# Nanobody design against a SprT-like domain-containing protein

The target was a SprT-like domain-containing protein from a marine sediment metagenome.

Target sequence: MPKPLTLLNRFDRLNRRHFRGKLKRPSMVRFSKQPAPDSTTAVGHSKQKTDGQIYISIHEALRPFHSLTELILLHEMAHLWNWQHDARAADDDCQKRGSRHHKKMLSILKREPWLC

Starting nanobody, numbered sequentially along the chain: QVQLVESGGGLVQAGGSLRLSCAASGRIFSNYAMGWFRQAPGKEREFVAAINWSDGSTYYADSVKGRFTISRDNAKNTVYLQMNSLKPEDTAVYYCAAVLAFEYGGLTLEFKLYWGQGTQVTVSS

The predicted pose of the binder on its target:
């Protein structure tokens, strides 16, 4: 049985497929016991530091779910898309209705709701 | 607002069987995955079994393959773990976990991971 792709390899593939390869590649994409420092329920987190480095974390409980992991990764990639195209959206809350990264995510889900 | 309620734990002799249940209740727009983790005293919590809610695919830790079977009642948002051929090393607190999404205005806005309170499984030799 072939081994699953690494999270970074999956980022690269999803970037090509859904973002035309235009997202800045993160410094790290990893599984974590607590992706967001302020939330015990978060399944994904992305952060851009002041020096431009990008970190993406996915909750380790998702490791066996390849398709769901890619869905959550796409959600975080929509944050990166929004940041690259609108600096004011750096504080974008995914709970807010109608946010730009949320709309990008919906367009991806309509075209390709399952990716593994 | 969301609760995971586990049941079915207890004391059993080695070689015996137990069936765990976990139901997710509350305001749930979409269920994406449910599964089981366990934690023995002094050890880190480890993955046991999980089921993808969209297609029903199942996943197992190597230590339980062939002995444990995960299943679901899709309509009840309930997951089951049939544990056969139990060994003393299966002794742990078993935690239900669920990945749920909450939609606002027909949009999937947020995914969250929830944990149950745990149910004790003790396997005596």
């Amino acid at each position: 049985m072939p081994k699953p792709l690494t999270l970074l390899n999956r980022f690269d593939r999803l970037n090509r497929r859904h973002f035309r390869g235009k997202l800045k590649r993160p410094s790290m994409v990893r599984f974590s016991k607590q992706p967001a420092p302020d939330s015990t329920t978060a399944v994904g987190h992305s952060k851009q530091k002041t020096d431009g480095q990008i970190y993406i974390s996915i909750h380790e409980a998702l490791r066996p779910f390849h398709s769901l992991t890619e869905l959550i990764l796409l959600h975080e990639m929509a944050h990166l898309w929004n940041w690259q195209h609108d600096a004011r959206a750096a504080d974008d809350d995914c709970q807010k209705r109608g946010s730009r990264h949320h709309k990008k995510m919906l367009s991806i889900l309509k075209r390709e709701p399952w990716l593994c | 607002q969301v609760q995971l309620v586990e049941s079915g734990g207890g004391l059993v002799q080695a070689g015996g069987s137990l069936r765990l249940s976990c139901a997710a209740s509350g305001r749930i727009f979409s269920n994406y995955a449910m599964g089981w983790f366990r934690q023995a005293p002094g050890k880190e919590r480890e993955f046991v079994a999980a089921i993808n809610w969209s297609d029903g695919s199942t996943y197992y830790a190597d230590s339980v393959k062939g002995r444990f079977t995960i299943s679901r009642d899709n309509a009840k948002n309930t997951v089951y773990l049939q544990m056969n051929s139990l060994k003393p090393e299966d002794t742990a607190v078993y935690y239900c976990a669920a990945v749920l999404a909450f939609e606002y205005g027909g949009l999937t806005l947020e995914f969250k991971l929830y944990w149950g309170q745990g149910t004790q499984v003790t396997v005596s030799s």

All structures and effects on binding here were computed, and none was tested by experiment.

## CDR3 and CDR2

Trial 1 combined L109P and F111S, and scoring placed the predicted binding far below that of the starting design, the first incumbent. Binder Phe111 had packed against the target's helical Leu68, Leu71 and Ile72, while binder Leu109 had grazed target His75. The variant had no reliable pose. Lost nonpolar contact or a proline-constrained loop could have been responsible.

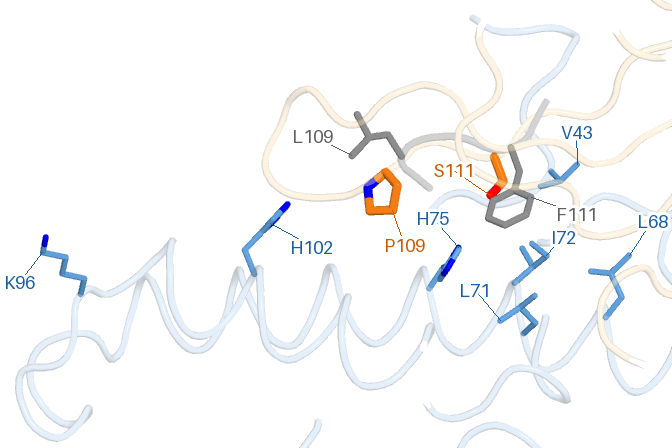
F111S and L109P, with old side chains in gray, new ones in orange and target residues, including Leu68, Leu71, Ile72 and His75, in blue. Here and below, any dashes link polar atoms that lie close in one sampled model; the text goes by what most predictions agree on, which may be fewer bonds.

In trial 2, the binder with Y104A was predicted to be comparable to the incumbent and was not kept. Binder Tyr104 had only brushed target Gln95 and Arg97, and alanine made no lasting contact. Binder Glu110 also stopped packing against target Gln95, which suggested that this contact contributed little.

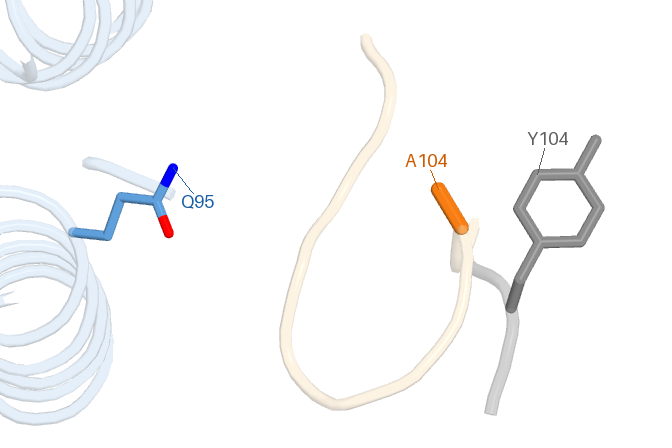
Y104A beside target Gln95.

Trial 3 scored D55I; the computed verdict was inconsequential, and the incumbent stayed. Neither aspartate nor isoleucine steadily engaged the target. Elsewhere, binder Trp115 gained contact with target Ala61, while binder Asn52 and Tyr59 lost target Phe65 and Pro64, respectively.

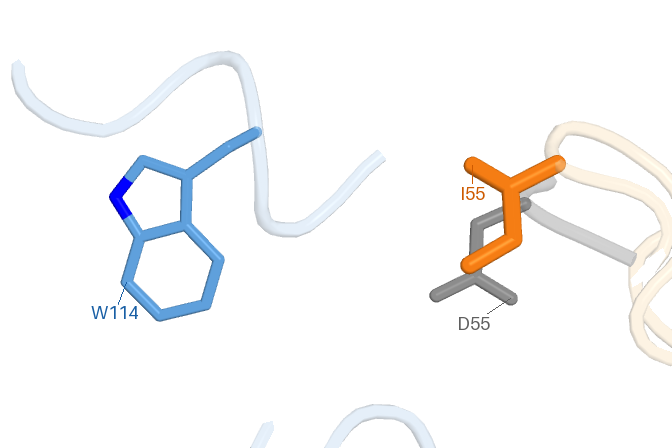
D55I with target Trp114.

Trial 4 paired I51V with L113N, which fell far below the incumbent in predicted binding. Binder Ile51 had scarcely reached target Phe65, but binder Leu113 had rested on target His59 and formed a backbone-to-backbone hydrogen bond with target Thr41. No dependable pose emerged. Putting a polar amide in leucine's packed position seemed the likelier cause, although it was not isolated.

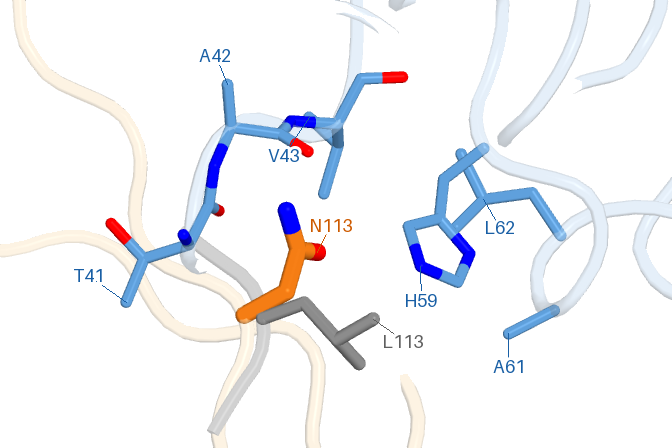
L113N laid onto the earlier pose, near target Thr41, His59 and Ala61.

## The target's Pro64 and Phe65 loop

In trial 5, the binder with F29S and Y59M was a stronger predicted hit and became the incumbent. Binder position 29 had no stable target contact before or after. Binder Met59 lay against target Pro64 and Phe65 as tyrosine had, and its flexible, nonpolar side chain plausibly suited those rings. Binder Trp115 picked up target Ala61, while binder Asn52 and Glu110 stopped packing against target Phe65 and Gln95, respectively. Neither change could be credited alone.

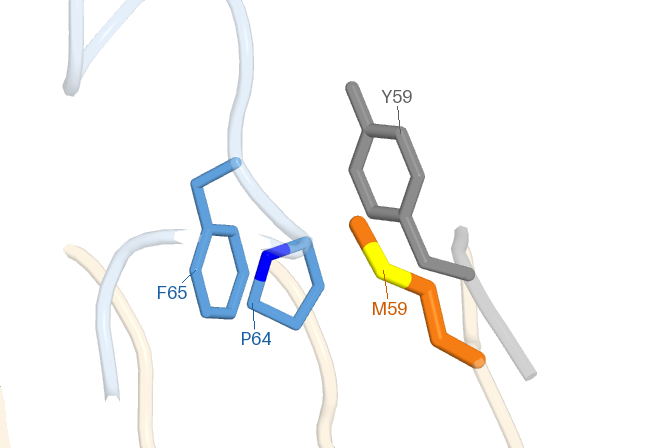
Y59M with target Pro64 and Phe65.

## CDR3 between target Thr41 and His75

Trial 6 scored E110L with L113H; the modeled verdict was strongly detrimental. Binder Glu110 had only skirted target His75, Cys94, Gln95 and His102, so the more substantial contacts at stake were those of binder Leu113 with target Thr41 and His59. The variant could not be placed reliably. A polar ring may have been a poor substitute for leucine.

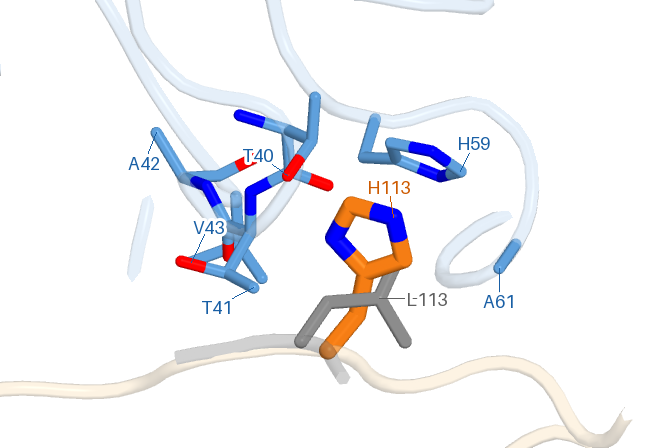
L113H near target Thr41, Val43 and His59.

Trial 7 made L113Y alone, and scoring put its expected binding far below the incumbent's. Again no trustworthy pose formed, and this time binder position 113 alone was responsible. Tyrosine has the same backbone groups for bonding to target Thr41, so its larger side chain probably fitted poorly beside target His59.

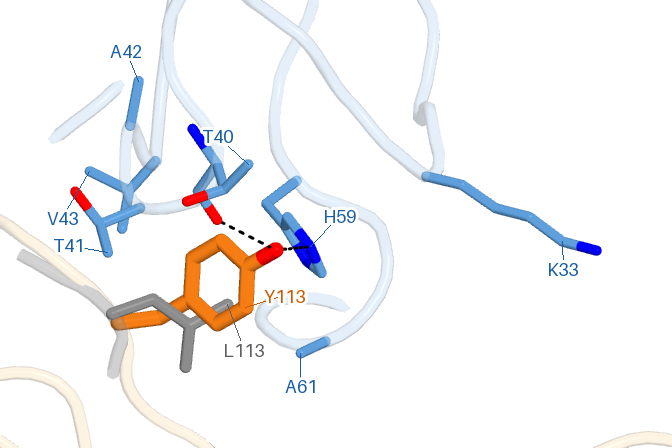
L113Y near target Lys33, Thr41, His59 and Ala61.

In trial 8, the binder with E110P was a weaker predicted hit than the incumbent. Glutamate's glancing contacts with target His75, Cys94, Gln95 and His102 gave way to a proline with no steady partner. Proline may have restricted the backbone without offering any packing in return.

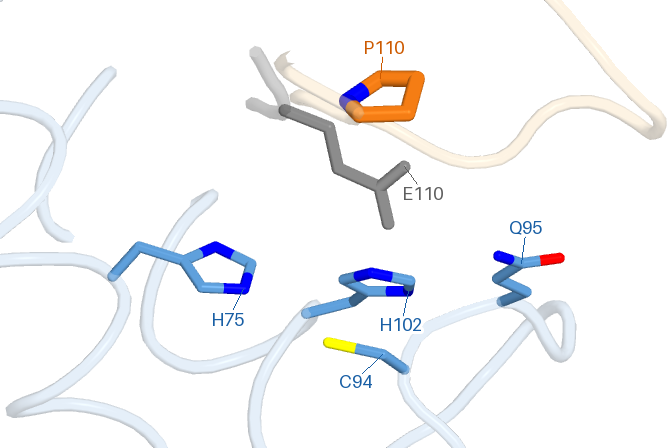
E110P with target His75, Cys94, Gln95 and His102.

Trial 9 scored F111E; the predicted verdict was beneficial, and the variant became the incumbent. Phenylalanine had packed against target Leu68, Leu71 and Ile72. Glutamate kept the Ile72 contact, and both packed against and hydrogen-bonded to target His75, while binder Tyr114 lost target Thr41. Glutamate's methylene groups could supply some nonpolar contact, and the new polar pairing may have outweighed the loss of the ring.

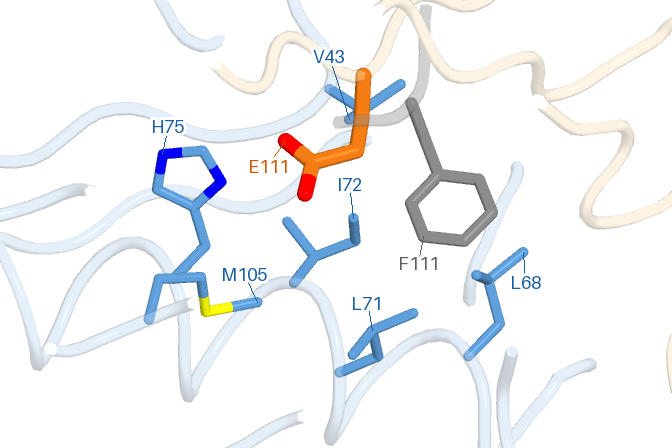
F111E among target Leu68, Leu71, Ile72 and His75.

Trial 10 combined N52S, E111Y and K112G, which placed far below the incumbent in modeled binding. Binder Tyr111 packed against target Leu71, Ile72 and His75 but lacked the hydrogen bond. Binder Gly112 only skimmed target Thr41 and Val43, where lysine had packed against Thr41. Binder position 52 traded a faint contact with target Ser67 for one with Phe65, and binder Met59 lost that same phenylalanine. New packing by binder Tyr32, Leu113 and Tyr114 did not compensate. The missing bond and a looser backbone were both plausible causes.

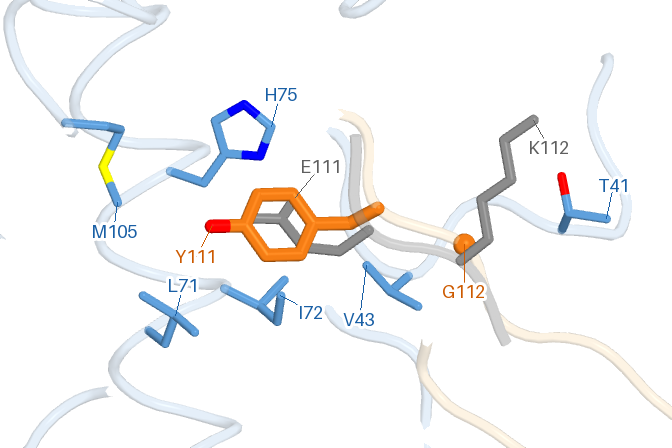
E111Y and K112G with target Thr41, Val43, Leu71, Ile72 and His75.

## The three CDRs around the target's helices and loops

In trial 11, the binder with A50I, S54T and E110G was predicted to be a far weaker hit than the incumbent. Binder Ala50 had sat against target Phe65, binder Ser54 had grazed target Trp114 and Cys116, and binder Glu110 had held no steady contact. With no credible pose, crowding by the branched isoleucine and added flexibility from glycine remained only possibilities.

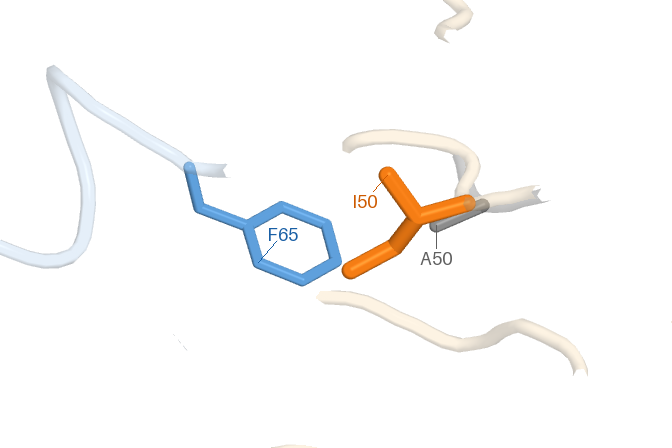
A50I laid onto the earlier pose, beside target Phe65.

Trial 12 scored Y32E with L107G; the computed effect was strongly detrimental. In the incumbent, binder Tyr32 lay against target Leu68 and Leu71, and binder Leu107 made a backbone hydrogen bond to target His102. The variant's placement was uncertain. A charge beside two leucines could have been costly, as could a glycine loosening the bonded backbone.

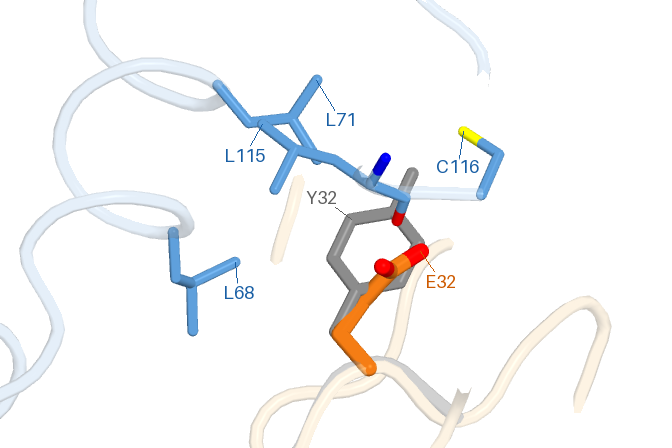
Y32E laid onto the earlier pose, with target Leu68, Leu71, Leu115 and Cys116.

Trial 13 paired S54I with T108E, and scoring placed predicted binding far below the incumbent's. Binder Ser54 had lightly touched the target's C-terminal end, and binder Thr108 had packed against target His102. No convincing pose resulted. Both replacements were larger and one added charge, but their effects could not be separated.

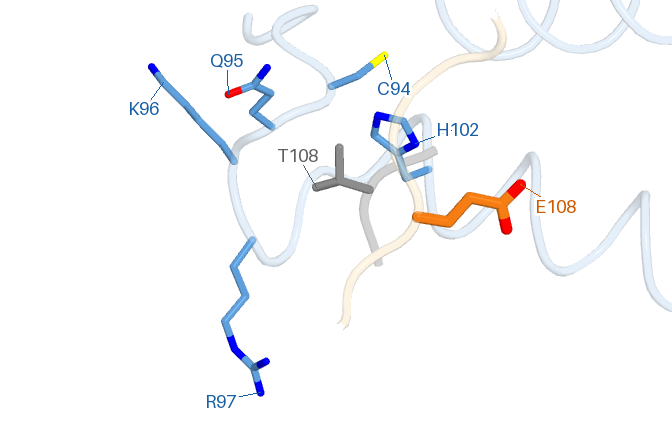
T108E laid onto the earlier pose, near target Gln95, Lys96, Arg97 and His102.

## Along CDR3

In trial 14, the binder with F102L was a far weaker predicted hit than the incumbent. Neither side chain made lasting contact with the target, and binder Ser54 gained packing against target Cys116. The contacts did not explain the loss; the phenylalanine may have supported the shape of CDR3.

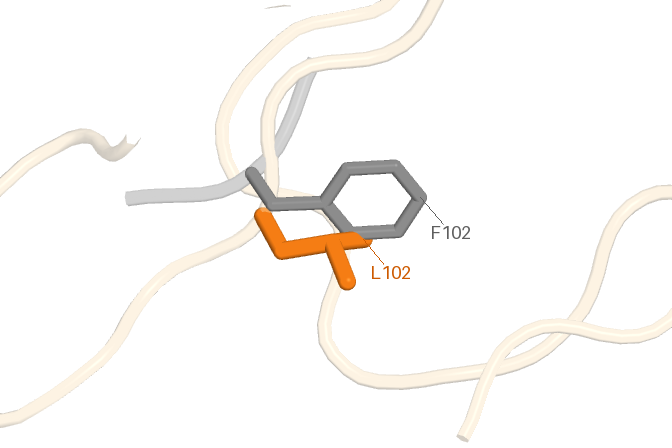
F102L, with no target residue close enough to be drawn.

Trial 15 scored L113Y on the incumbent that now carried Glu111; the predicted verdict was again strongly detrimental. The arrangement of binder Leu113 against target Thr41 and His59 gave way to an unresolved pose. The apparent need for leucine's size and shape thus held in both backgrounds.

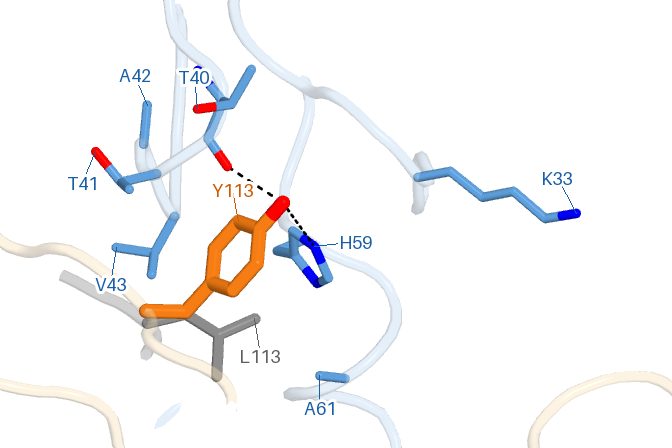
L113Y among target Thr41, Val43, His59 and Ala61.

Trial 16 combined E103R, G106D and E110P, which placed above the incumbent in predicted binding and were kept. Binder Arg103, like the glutamate before it, had no steady partner. Binder Asp106 packed against target Leu106, which glycine had only brushed. The pose shifted, and the nonpolar ring of binder Pro110 met target Leu68 and Leu71.

Binder Tyr104 and Leu107 gained packing against target His102, and binder Phe47 against target Phe65. Binder Tyr32, Ala33 and Glu111 lost target Leu71, Phe65 and Ile72, respectively. Since E110P alone had been unfavorable, its value probably depended on its neighbors. The earlier removal of binder Phe111 may have freed the two leucines for proline, but no variant isolated this.

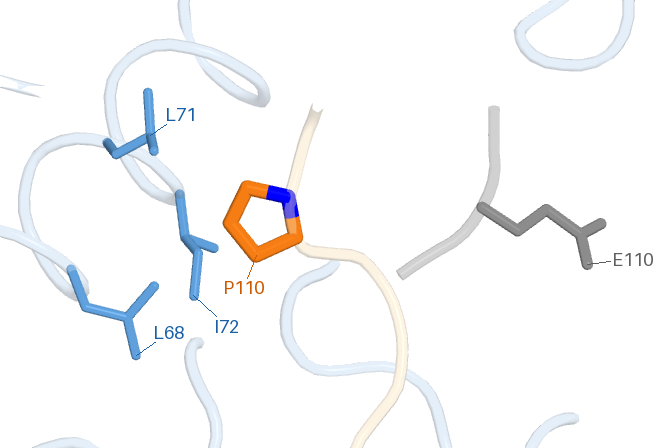
E110P with the old binder laid onto the new pose, beside target Leu68, Leu71 and Ile72.

## The whole interface

The best design came from trial 16 and carried F29S, Y59M, E103R, G106D, E110P and F111E. Its predicted binding was far better than the starting design's, and its interface was modeled with confidence.

Final sequence: QVQLVESGGGLVQAGGSLRLSCAASGRISSNYAMGWFRQAPGKEREFVAAINWSDGSTMYADSVKGRFTISRDNAKNTVYLQMNSLKPEDTAVYYCAAVLAFRYGDLTLPEKLYWGQGTQVTVSS

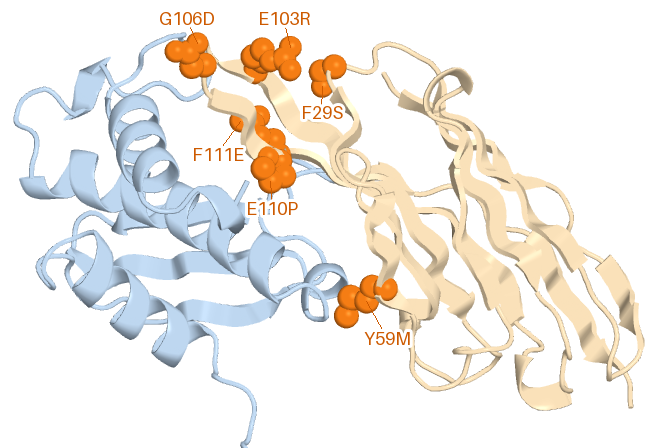
The final complex, with the target in pale blue, the binder in pale orange and side chains that differ from the start as orange spheres.

The predictions favored a CDR3 that paired backbones with the target, binder Leu113 with target Thr41 and, in the final pose, binder Glu111 with target Val43. Leucine, packed against target His59, was preferred at binder position 113, and glutamate outperformed phenylalanine at 111. Along the target's helices, binder Tyr32 and Pro110 supplied rings for the patch at target Leu68 and Leu71, while binder Tyr104, Asp106 and Leu107 covered target His102, Met105 and Leu106.

Around target Pro64 and Phe65, the favored design used nonpolar side chains: binder Phe47, a small Ala50 and a flexible Met59. Binder Phe37 and Trp115 covered target Ala61, and binder Glu44 formed a salt bridge with target Lys33, although no trial varied the framework.

The clearest changes to avoid were L113Y and F102L, the latter despite its lack of steady target contact, along with E110P in the Phe111 background. Less certainly, since they came with other changes, the predictions disfavored polar residues at binder position 113, bulk at 50, negative charge at 32 or 108, and new glycines in CDR3.